# A nanobody against a Jiangella GntR family regulator

The surface covered by this nanobody was a patch of helices and loops on a GntR family transcriptional regulator from Jiangella, mixing hydrophobic side chains with polar groups and accessible backbone. All structures here were modeled, so every effect on binding should be read as a prediction, not a measurement.

Target sequence (possibly one domain of the protein): MEEEPPSPIEGPGYRWENLADLLAGQIEAGQIPPDAKLPSLRELSETYDVSLNTAKAAVKDLRERGLVVTWHGGGSYAIGPRTKERRDRRLQRPSEDPGDAAPGA

Starting nanobody: QVQLVESGGGLVQAGGSLRLSCAASGITSSIFSNGWYRQAPGKERELVAGISSDGGSTYYADSVKGRFTISRDNAKNTVYLQMNSLKPEDTAVYYCAALLRLNLDENYWGQGTQVTVSS

Predicted structure:
């Protein structure tokens, strides 16, 4: 049986964990600067030869670690002063989410 | 591939200024972010400033905040580090680095440029 091509996220464990750890390391080191937009899920999927679901799982892990903030329709960003302030402001205004997305006219 | 060439290092008295330049060539559209690292003898290499490829996000280590400014000129594919109010503790080899979208797990490095700050 032919094996899949090598991936830069090789090693023990699941690919989504290895991808999350790679991105976490770059965010924590600052080489992915605070508030910088991460590559899109499609870019991550293509770059590391993983499924979109695998890329999504990696980014979800980064959100759960507090390293990334994801905006509706706007992508995922490394935590920093601007994204932290915007996230905190959204949590203080919950009325904008419920009831404003009325279907139809 | 990306190639990085630093310039601008040298000897300067404490309180002085230097501007480092990092010219990038090759497939520069693949750059996700740039950084300036430094390594003093007997110490680990540390990131002192970083910048996203669009210039909209920056990082500074606490030890250089307010004294160093990273910037980029995308028309020249060049990243700069303006270093003001230099201290002897800033003495190190300074390395330009690039993180590529296709390989986010390691930097591409320049050869380094020596900065020496005399008291």
């Amino acid at each position: 049986m032919e094996e899949e091509p090598p991936s830069p996220i090789e090693g023990p464990g699941y690919r989504w964990e290895n991808l999350a750890d790679l991105l976490a390391g770059q965010i924590e080191a600052g080489q992915i600067p605070p508030d910088a937009k991460l590559p899109s899920l499609r870019e991550l999927s293509e770059t590391y030869d993983v499924s979109l679901n695998t890329a999504k799982a990696a980014v979800k892990d980064l959100r759960e670690r507090g390293l990334v903030v994801t905006w509706h329709g706007g992508g995922s960003y490394a935590i920093g002063p601007r994204t932290k302030e915007r996230r905190d402001r959204r949590l203080q205004r919950p009325s904008e989410d419920p009831g404003d997305a009325a279907p139809g006219a | 591939q990306v190639q990085l060439v630093e310039s601008g290092g040298g000897l300067v008295q404490a309180g002085g200024s230097l501007r480092l330049s990092c010219a990038a060539s090759g497939i520069t559209s693949s750059i996700f972010s740039n950084g300036w690292y430094r390594q003093a003898p007997g110490k680990e290499r540390e990131l002192v400033a970083g910048i996203s490829s669009d210039g909209g996000s920056t990082y500074y280590a606490d030890s250089v905040k307010g004294r160093f400014t990273i910037s980029r000129d995308n028309a020249k594919n060049t990243v700069y580090l303006q270093m003001n109010s230099l201290k002897p503790e800033d003495t190190a080899v300074y390395y330009c680095a690039a993180l590529l979208r296709l390989n986010l797990d390691e930097n591409y490095w320049g050869q380094g440029t020596q900065v020496t700050v005399s008291s």

Residues are numbered sequentially along each chain, not by an antibody scheme. At the start, the binder's CDR1 lay over the target stretch from Gln31 to Pro39, while CDR2 reached target Gly30, Pro34 to Ala36, and Arg82. CDR3 met the target's helical Leu22, Gln26 and Tyr48, along with Gln31 and Pro39. From the framework, Tyr37 hydrogen-bonded to target Gln31 and Leu47 rested against target Gly30.

Each step was compared with the parent, the best design up to that point. Substitutions always refer to the binder.

## 1. p.Tyr59Phe + p.Leu104Asp

This pair was expected to reduce affinity. In the parent, Tyr59 of CDR2 lay against target Gly30 and Pro34. Leu104 of CDR3 touched target Pro39 and hydrogen-bonded through its backbone to target Gln26 and Tyr48. The variant could not be placed reliably. A carboxylate in hydrophobic surroundings was a plausible cause, though the lost tyrosine hydroxyl may also have mattered.

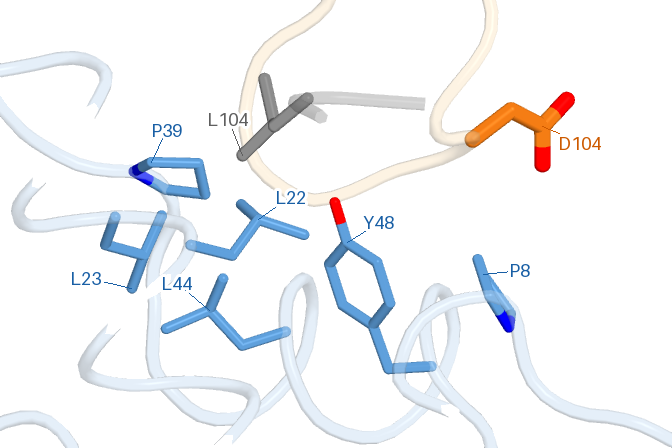
p.Leu104Asp on the parent's pose near target Leu22, Leu23, Pro39 and Tyr48, with the old side chain gray, the new one orange and target residues blue. Each close-up shows one of several predicted models, with close polar atoms joined by dashes; only those that persist from model to model count as bonds in the text.

## 2. p.Leu99Asn + p.Leu102Thr

Affinity was expected to fall with these CDR3 substitutions. Leu99 had rested against target Gln26 and Gln31, whereas Leu102 only grazed target Thr47. Both became smaller and more polar, and no dependable complex emerged. Leu99 had more contact to lose, making it the likelier cause.

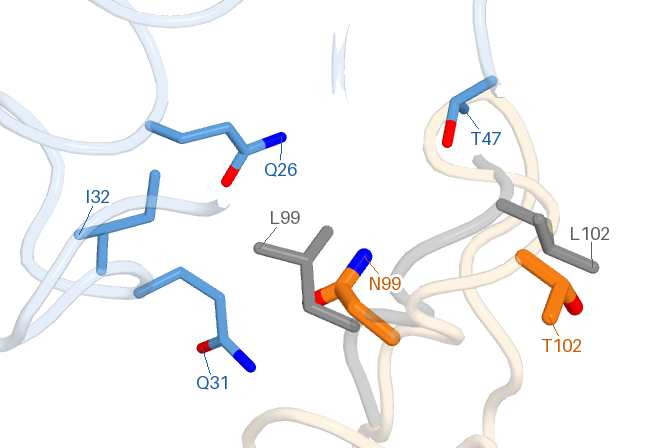
p.Leu99Asn + p.Leu102Thr on the parent's pose, with target Gln26, Gln31, Ile32 and Thr47.

## 3. p.Leu99Val + p.Asp105Glu

These conservative substitutions were expected to reduce affinity. Valine shortened the side chain that had met target Gln26 and Gln31, and glutamate lengthened the acidic one beside target Leu22. The binding arrangement became uncertain, leaving open whether lost reach or a displaced charge was responsible.

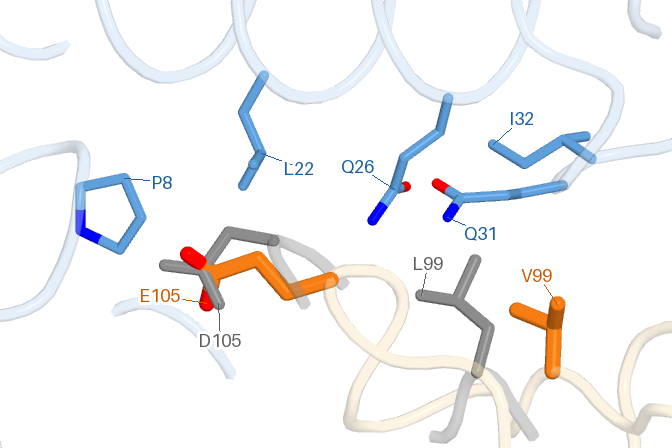
p.Asp105Glu + p.Leu99Val near target Pro8, Leu22, Gln26 and Gln31.

## 4. p.Tyr59Arg + p.Leu99Val + p.Leu104Pro

Lower affinity was expected for this combination, which had no trustworthy placement. Arginine replaced the ring against target Gly30 and Pro34, and valine again shortened position 99. Proline lacks a backbone NH and restricts loop shape, so it may have disturbed the hydrogen bonds that Leu104 made to target Gln26 and Tyr48.

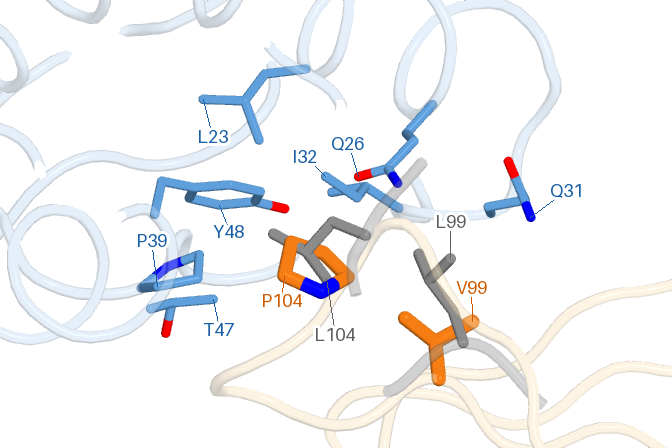
p.Leu104Pro + p.Leu99Val among target Leu23, Gln26, Gln31, Pro39 and Tyr48.

## 5. p.Tyr59Pro + p.Ala98Gly

Together, these were expected to reduce affinity. Proline removed the aromatic surface facing target Gly30 and Pro34. Ala98 had no consistent target contact, but glycine could have loosened the base of CDR3. With no reliable model of the complex, effects on contact and on folding could not be separated.

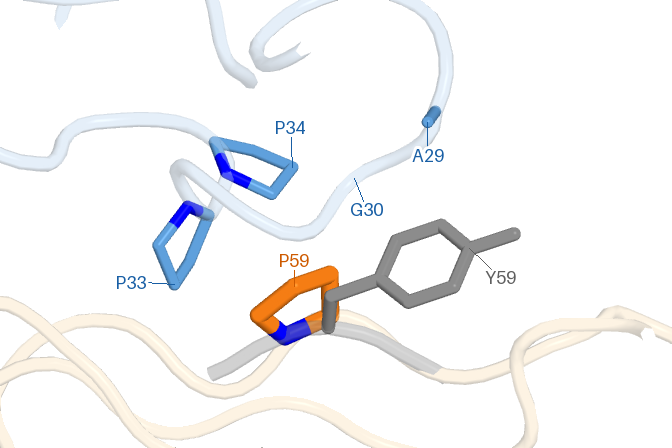
p.Tyr59Pro on the parent's pose beside target Ala29, Gly30, Pro33 and Pro34.

## 6. p.Ser33Lys + p.Leu99Ile

The expected result was reduced affinity. Ser33 of CDR1 had hydrogen-bonded to the backbone of target Gln31 and nestled against target Pro33, a close approach that lysine probably could not match. Isoleucine moved the branch point of the side chain facing target Gln26 and Gln31. The variant's position on the target remained unresolved.

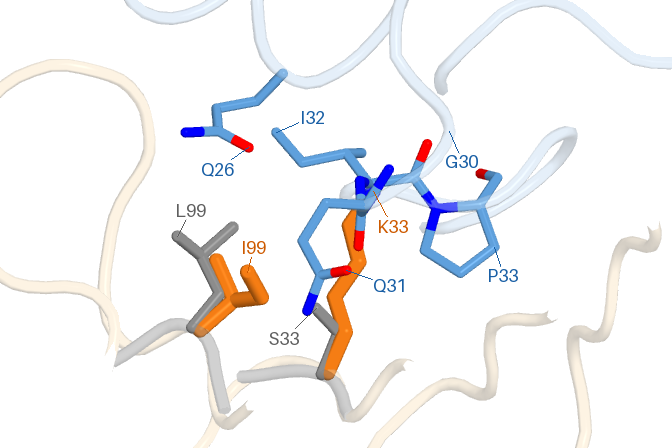
p.Ser33Lys + p.Leu99Ile on the parent's pose, with target Gln26, Gln31, Ile32 and Pro33.

## 7. p.Leu102Glu + p.Asn107Pro

This pair was expected to leave affinity essentially unchanged. Like the leucine before it, Glu102 only brushed target Thr47, now also skimming Tyr48. Pro107 gave up the asparagine's contact with target Gln31. Both CDR3 side chains therefore seemed peripheral in this parent, unless their effects canceled. The starting design remained the parent.

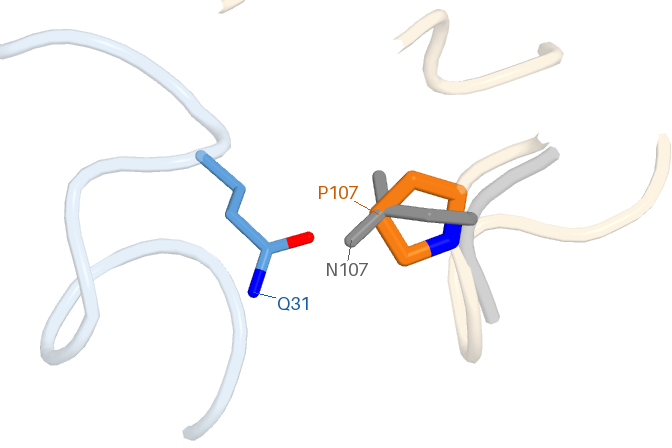
p.Asn107Pro beside target Gln31.

## 8. p.Ser57Asp + p.Asn107Asp

Introducing these aspartates was expected to reduce affinity, and it left no convincing bound structure. Ser57 of CDR2 had hydrogen-bonded to the backbone of target Asp35 and Ala36. Aspartate cannot ordinarily donate a hydrogen bond from its side chain, and it would bring negative charge near target Asp35. That offered an explanation, although Asp107, replacing a contact with target Gln31, could have contributed.

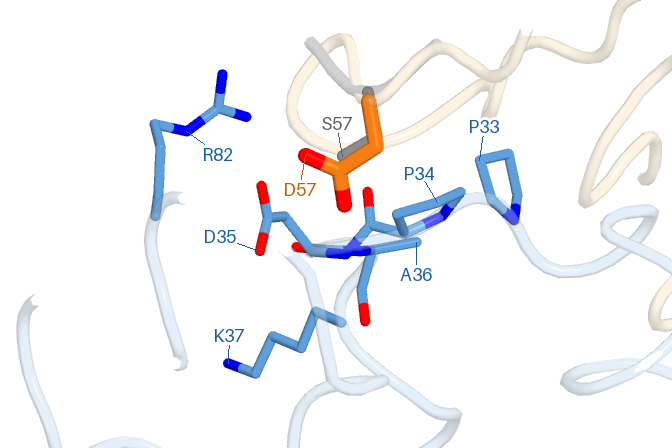
p.Ser57Asp on the parent's pose near target Asp35, Ala36, Lys37 and Arg82.

## 9. p.Phe32Leu + p.Asp105Lys

This pair was expected to enhance affinity, and it became the parent. In CDR1, Leu32 kept the phenylalanine's contacts with target Ile32 and Pro39 but let go of Lys37 and Leu38. Lys105 still lay against target Leu22 and added hydrogen bonds to target Ser7 and the backbone of Pro8. Lysine's long hydrocarbon stem and terminal amine may have suited this mixed surface, but the two substitutions shared the credit.

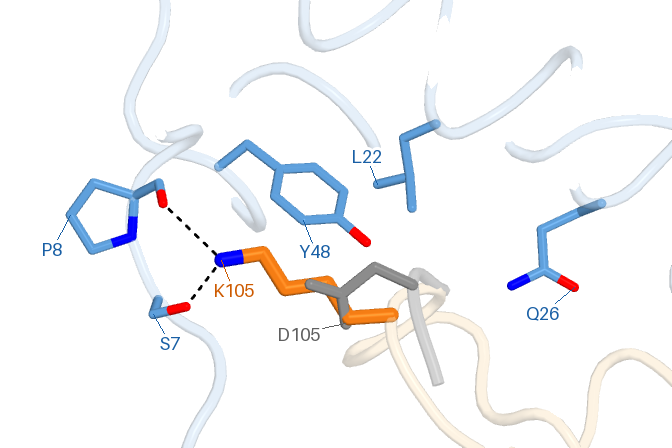
p.Asp105Lys with target Ser7, Pro8, Leu22, Gln26 and Tyr48.

## 10. p.Ser52Thr + p.Leu99Val + p.Lys105Phe

A large reduction in affinity was expected here. Ser52 of CDR2 had only skimmed target Pro33 and Ala36, but Leu99 had contacted target Gln26, Gln31 and Ile32. Phenylalanine could not reproduce the hydrogen bonds of Lys105 to target Ser7 and Pro8. No credible complex was obtained, perhaps because CDR3 was disturbed in two places.

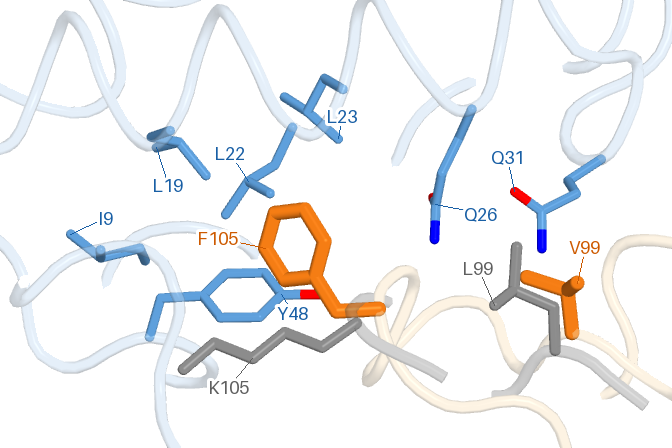
p.Lys105Phe + p.Leu99Val near target Leu22, Gln26, Gln31 and Tyr48.

## 11. p.Arg101Leu

On its own, this CDR3 substitution was expected to enhance affinity greatly, and it was carried forward. Arg101 had formed a salt bridge with target Glu43. Leucine instead settled against target Pro39, Glu43 and Thr47, with a backbone hydrogen bond to target Tyr48. Next door, Leu102 gained its own backbone bond to Tyr48, and Asn103 reached target Pro8.

Some contacts disappeared: Leu32 with target Ile32, Tyr59 with target Pro33, and the Lys105 bond to target Pro8. The compact leucine apparently let CDR3 seat more closely. Salt bridges near solvent often contribute little, because both charges give up favorable interactions with water.

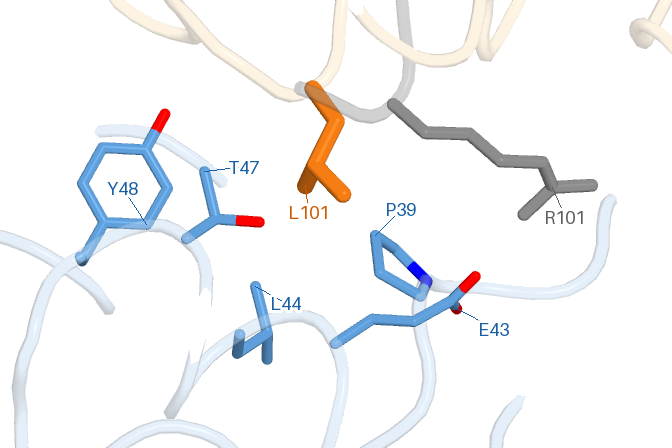
p.Arg101Leu among target Pro39, Glu43, Leu44, Thr47 and Tyr48.

## 12. p.Ser57Met + p.Leu104Gln

These substitutions were expected to reduce affinity sharply. Methionine removed the hydroxyl available to the backbone of target Asp35 and Ala36. Glutamine put a polar amide where Leu104 had by now fitted against target Leu22, Leu23 and Tyr48. Either mismatch could explain why the variant had no dependable binding geometry.

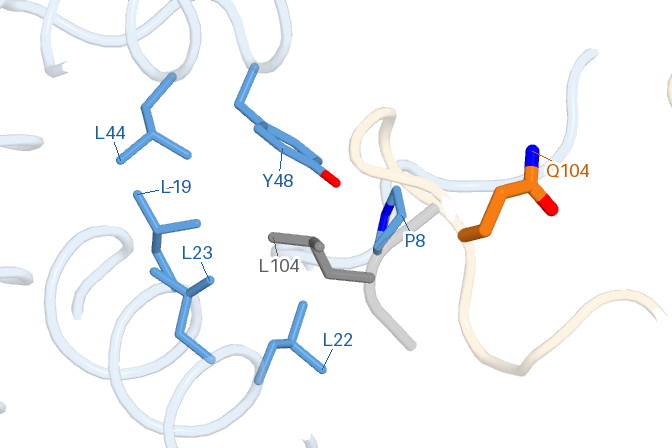
p.Leu104Gln on the parent's pose, with target Leu19, Leu22, Leu23, Leu44 and Tyr48.

## 13. p.Leu32Tyr + p.Ser33Arg + p.Ser57Asp

Affinity was expected to drop steeply, and the binder shifted on the target. Tyr32 added target Ile32 and Leu38 to its Pro39 contact and hydrogen-bonded to the backbone of target Lys37. Asp57 also moved to Lys37, abandoning target Asp35 and Ala36. Arg33 lost the serine's bond to target Gln31 and barely reached Ala36 and Lys37.

Binder Tyr37, Leu47 and Tyr59 lost their respective contacts with target Gln31, Gly30 and Pro34. The new interactions seemed poor compensation for leaving that loop.

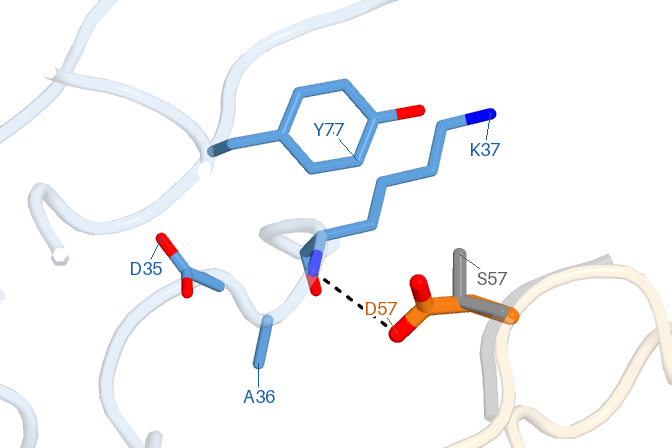
p.Ser57Asp near target Asp35, Ala36, Lys37 and Tyr77, with the parent laid onto the variant's pose.

## 14. p.Leu101Arg + p.Lys105Asn + p.Glu106Asp

This set was expected to reduce affinity substantially. Arg101 recovered the salt bridge to target Glu43 but lost the leucine's packing and backbone bond. The Leu102 bond to target Tyr48 and the Asn103 contact with target Pro8 also vanished, mirroring step 11. Asn105 traded target Leu22 for Pro8, and position 106 stayed marginal near target Gln26. The return of arginine probably accounted for much of the loss.

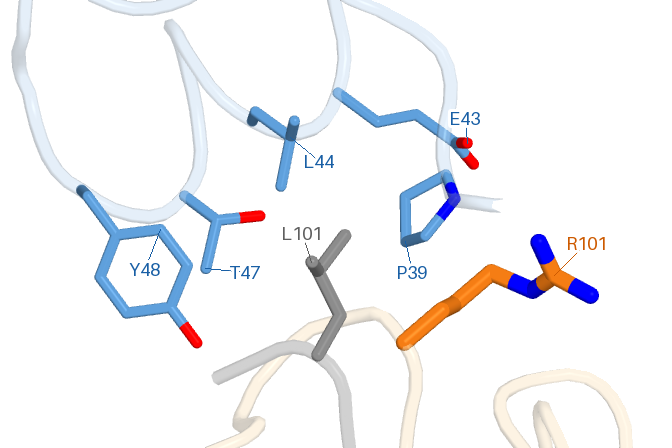
p.Leu101Arg with target Pro39, Glu43, Thr47 and Tyr48.

## 15. p.Leu32Tyr + p.Lys105Phe + p.Asn107Gln

Much lower affinity was expected from this combination. Tyr32 gained target Ile32 and a bond to the backbone of target Lys37, while Phe105 spread across target Pro8, Leu22 and Tyr48. Tyr59 also picked up target Gly30 and Pro33. However, Gln107 touched target Gln31 without the asparagine's hydrogen bond, Leu99 lost target Gln26 and Ile32, and Leu101 lost target Thr47. The added bulk may have unsettled CDR3.

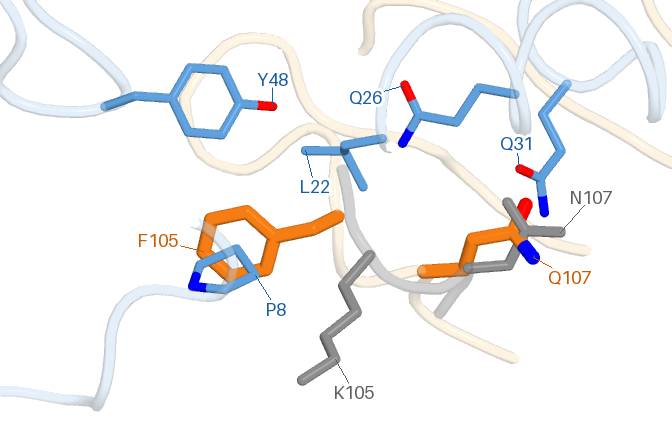
p.Lys105Phe + p.Asn107Gln near target Pro8, Leu22, Gln31 and Tyr48.

## 16. p.Ile51Trp

This single substitution was expected to reduce affinity greatly. Both isoleucine and tryptophan made only glancing contact with target Pro33, so the effect was probably indirect. Binder Ser57 lost its bond to the backbone of target Asp35, while binder Asp54 gained contact and a hydrogen bond with target Lys37. The large ring may have reshaped CDR2.

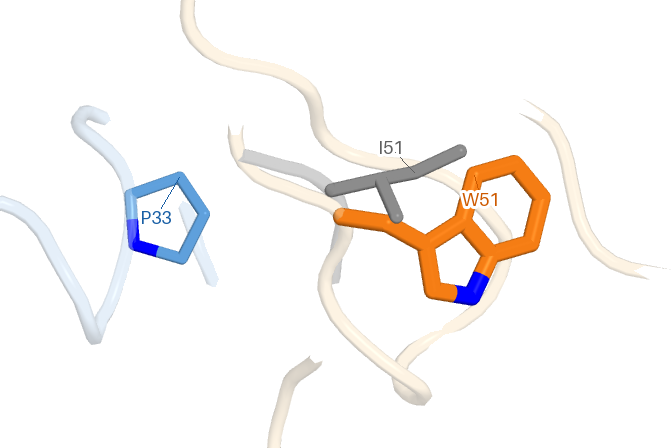
p.Ile51Trp beside target Pro33.

## 17. p.Leu99Ile + p.Leu101Arg + p.Lys105Leu

The three together were expected to reduce affinity markedly. Ile99 exchanged target Gln26 and Ile32 for Gln31. Arg101 merely skirted target Pro39, Glu43 and Thr47, and the backbone bonds from positions 101 and 102 to target Tyr48 were lost. Leu105 touched target Pro8, Leu22 and Tyr48, but Asn103 lost Pro8 and Leu104 lost Leu22. Small gains at Leu32 and Tyr59 apparently could not offset a poorly seated CDR3.

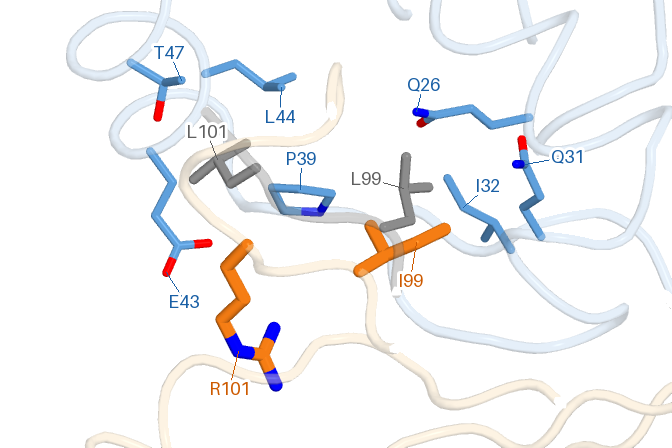
p.Leu101Arg + p.Leu99Ile with target Gln26, Gln31, Ile32, Pro39, Glu43 and Thr47.

## 18. p.Leu32Val + p.Asn34Val + p.Gly56Asp

Enhanced affinity was expected from this set, which became the parent. In CDR1, Val32 kept target Pro39 and regained target Ile32. Val34 lightly touched target Gln31, where asparagine had made no lasting contact, and Ser33 gained a backbone bond to Gln31. The valines may have helped CDR1 lie closer. In CDR2, Asp56 retained the backbone bond to target Arg82; its charge could complement that arginine, but no salt bridge appeared. No substitution was tested separately.

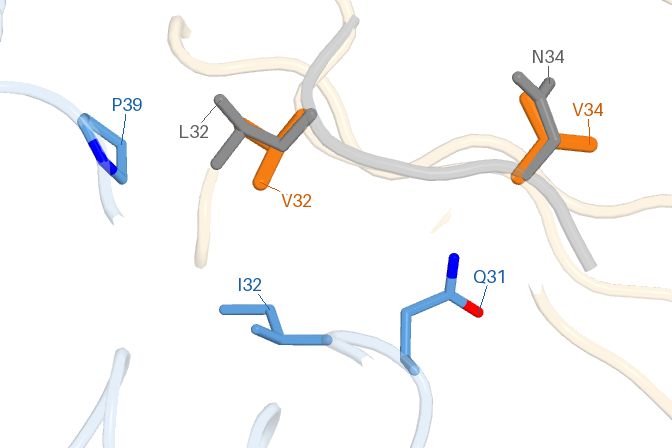
p.Leu32Val + p.Asn34Val near target Gln31, Ile32 and Pro39.

## 19. p.Lys105Phe

Made alone, this substitution was expected to reduce affinity severely. Phenylalanine kept the lysine's contact with target Leu22 and added target Pro8, so the contacts did not explain the loss. Lysine's flexibility or its charge, on a target with many acidic residues, may have mattered more than extra hydrophobic surface.

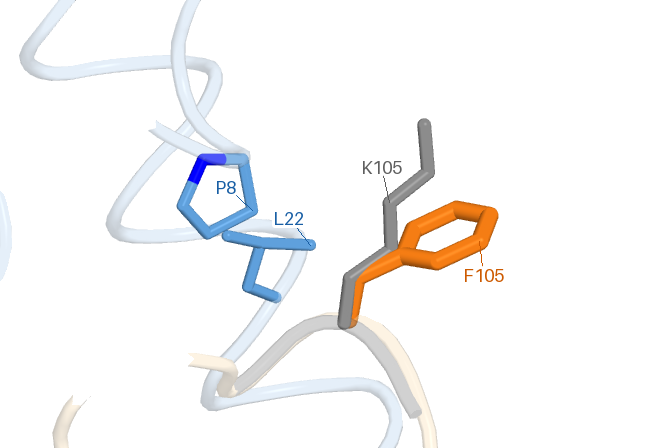
p.Lys105Phe beside target Pro8 and Leu22.

## The resulting design

The best design came from step 18 and differed from the start by p.Phe32Val + p.Asn34Val + p.Gly56Asp + p.Arg101Leu + p.Asp105Lys. Its interface was modeled with confidence, and its affinity was expected to be far higher than that of the starting nanobody.

Final nanobody: QVQLVESGGGLVQAGGSLRLSCAASGITSSIVSVGWYRQAPGKERELVAGISSDGDSTYYADSVKGRFTISRDNAKNTVYLQMNSLKPEDTAVYYCAALLLLNLKENYWGQGTQVTVSS

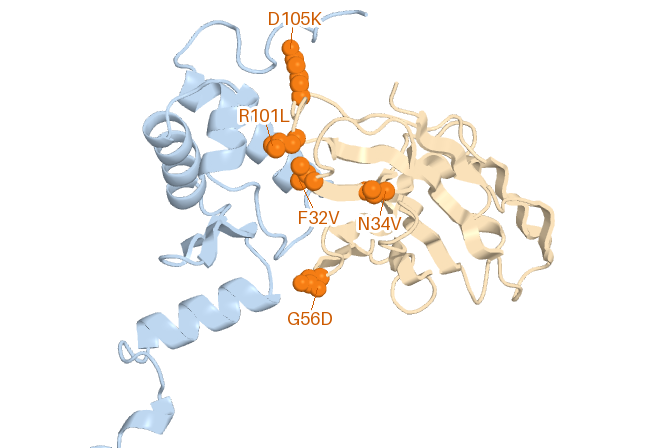
The final complex, with the target pale blue, the binder pale orange and side chains that differ from the start shown as orange spheres.

## What this target wants from a binder

The predictions favored leucines in CDR3, backed by main-chain hydrogen bonds to target Tyr48 and Gln26. Leu101, against target Pro39, Glu43 and Thr47, had the clearest support and outdid a salt-bridging arginine. Leu104 covered target Leu22, Leu23 and Tyr48, and Leu99 met target Gln26, Gln31 and Ile32. Every variant replacing either of those two fared worse, though always alongside other substitutions. At position 105, lysine was preferred to phenylalanine.

Along the target loop from Gly30 to Pro39, the predictions favored a small aliphatic residue at binder position 32 and serines at 33 and 57 to bond with the target backbone. Tyr59 lay against target Pro33 and Pro34, Tyr37 and Asn107 bonded to target Gln31, and Asp56 and Ser57 held target Arg82. These preferences rested on combined substitutions or retained contacts, so they were less certain.

The predictions argued against arginine at 101, phenylalanine at 105 and tryptophan at 51. More tentatively, they disfavored polar residues or proline at 104, tyrosine at 32, and larger or charged replacements for Ser33 and Ser57. Added contacts were a poor guide to predicted affinity, especially when they came at the expense of CDR3's fit or the hold on the target loop.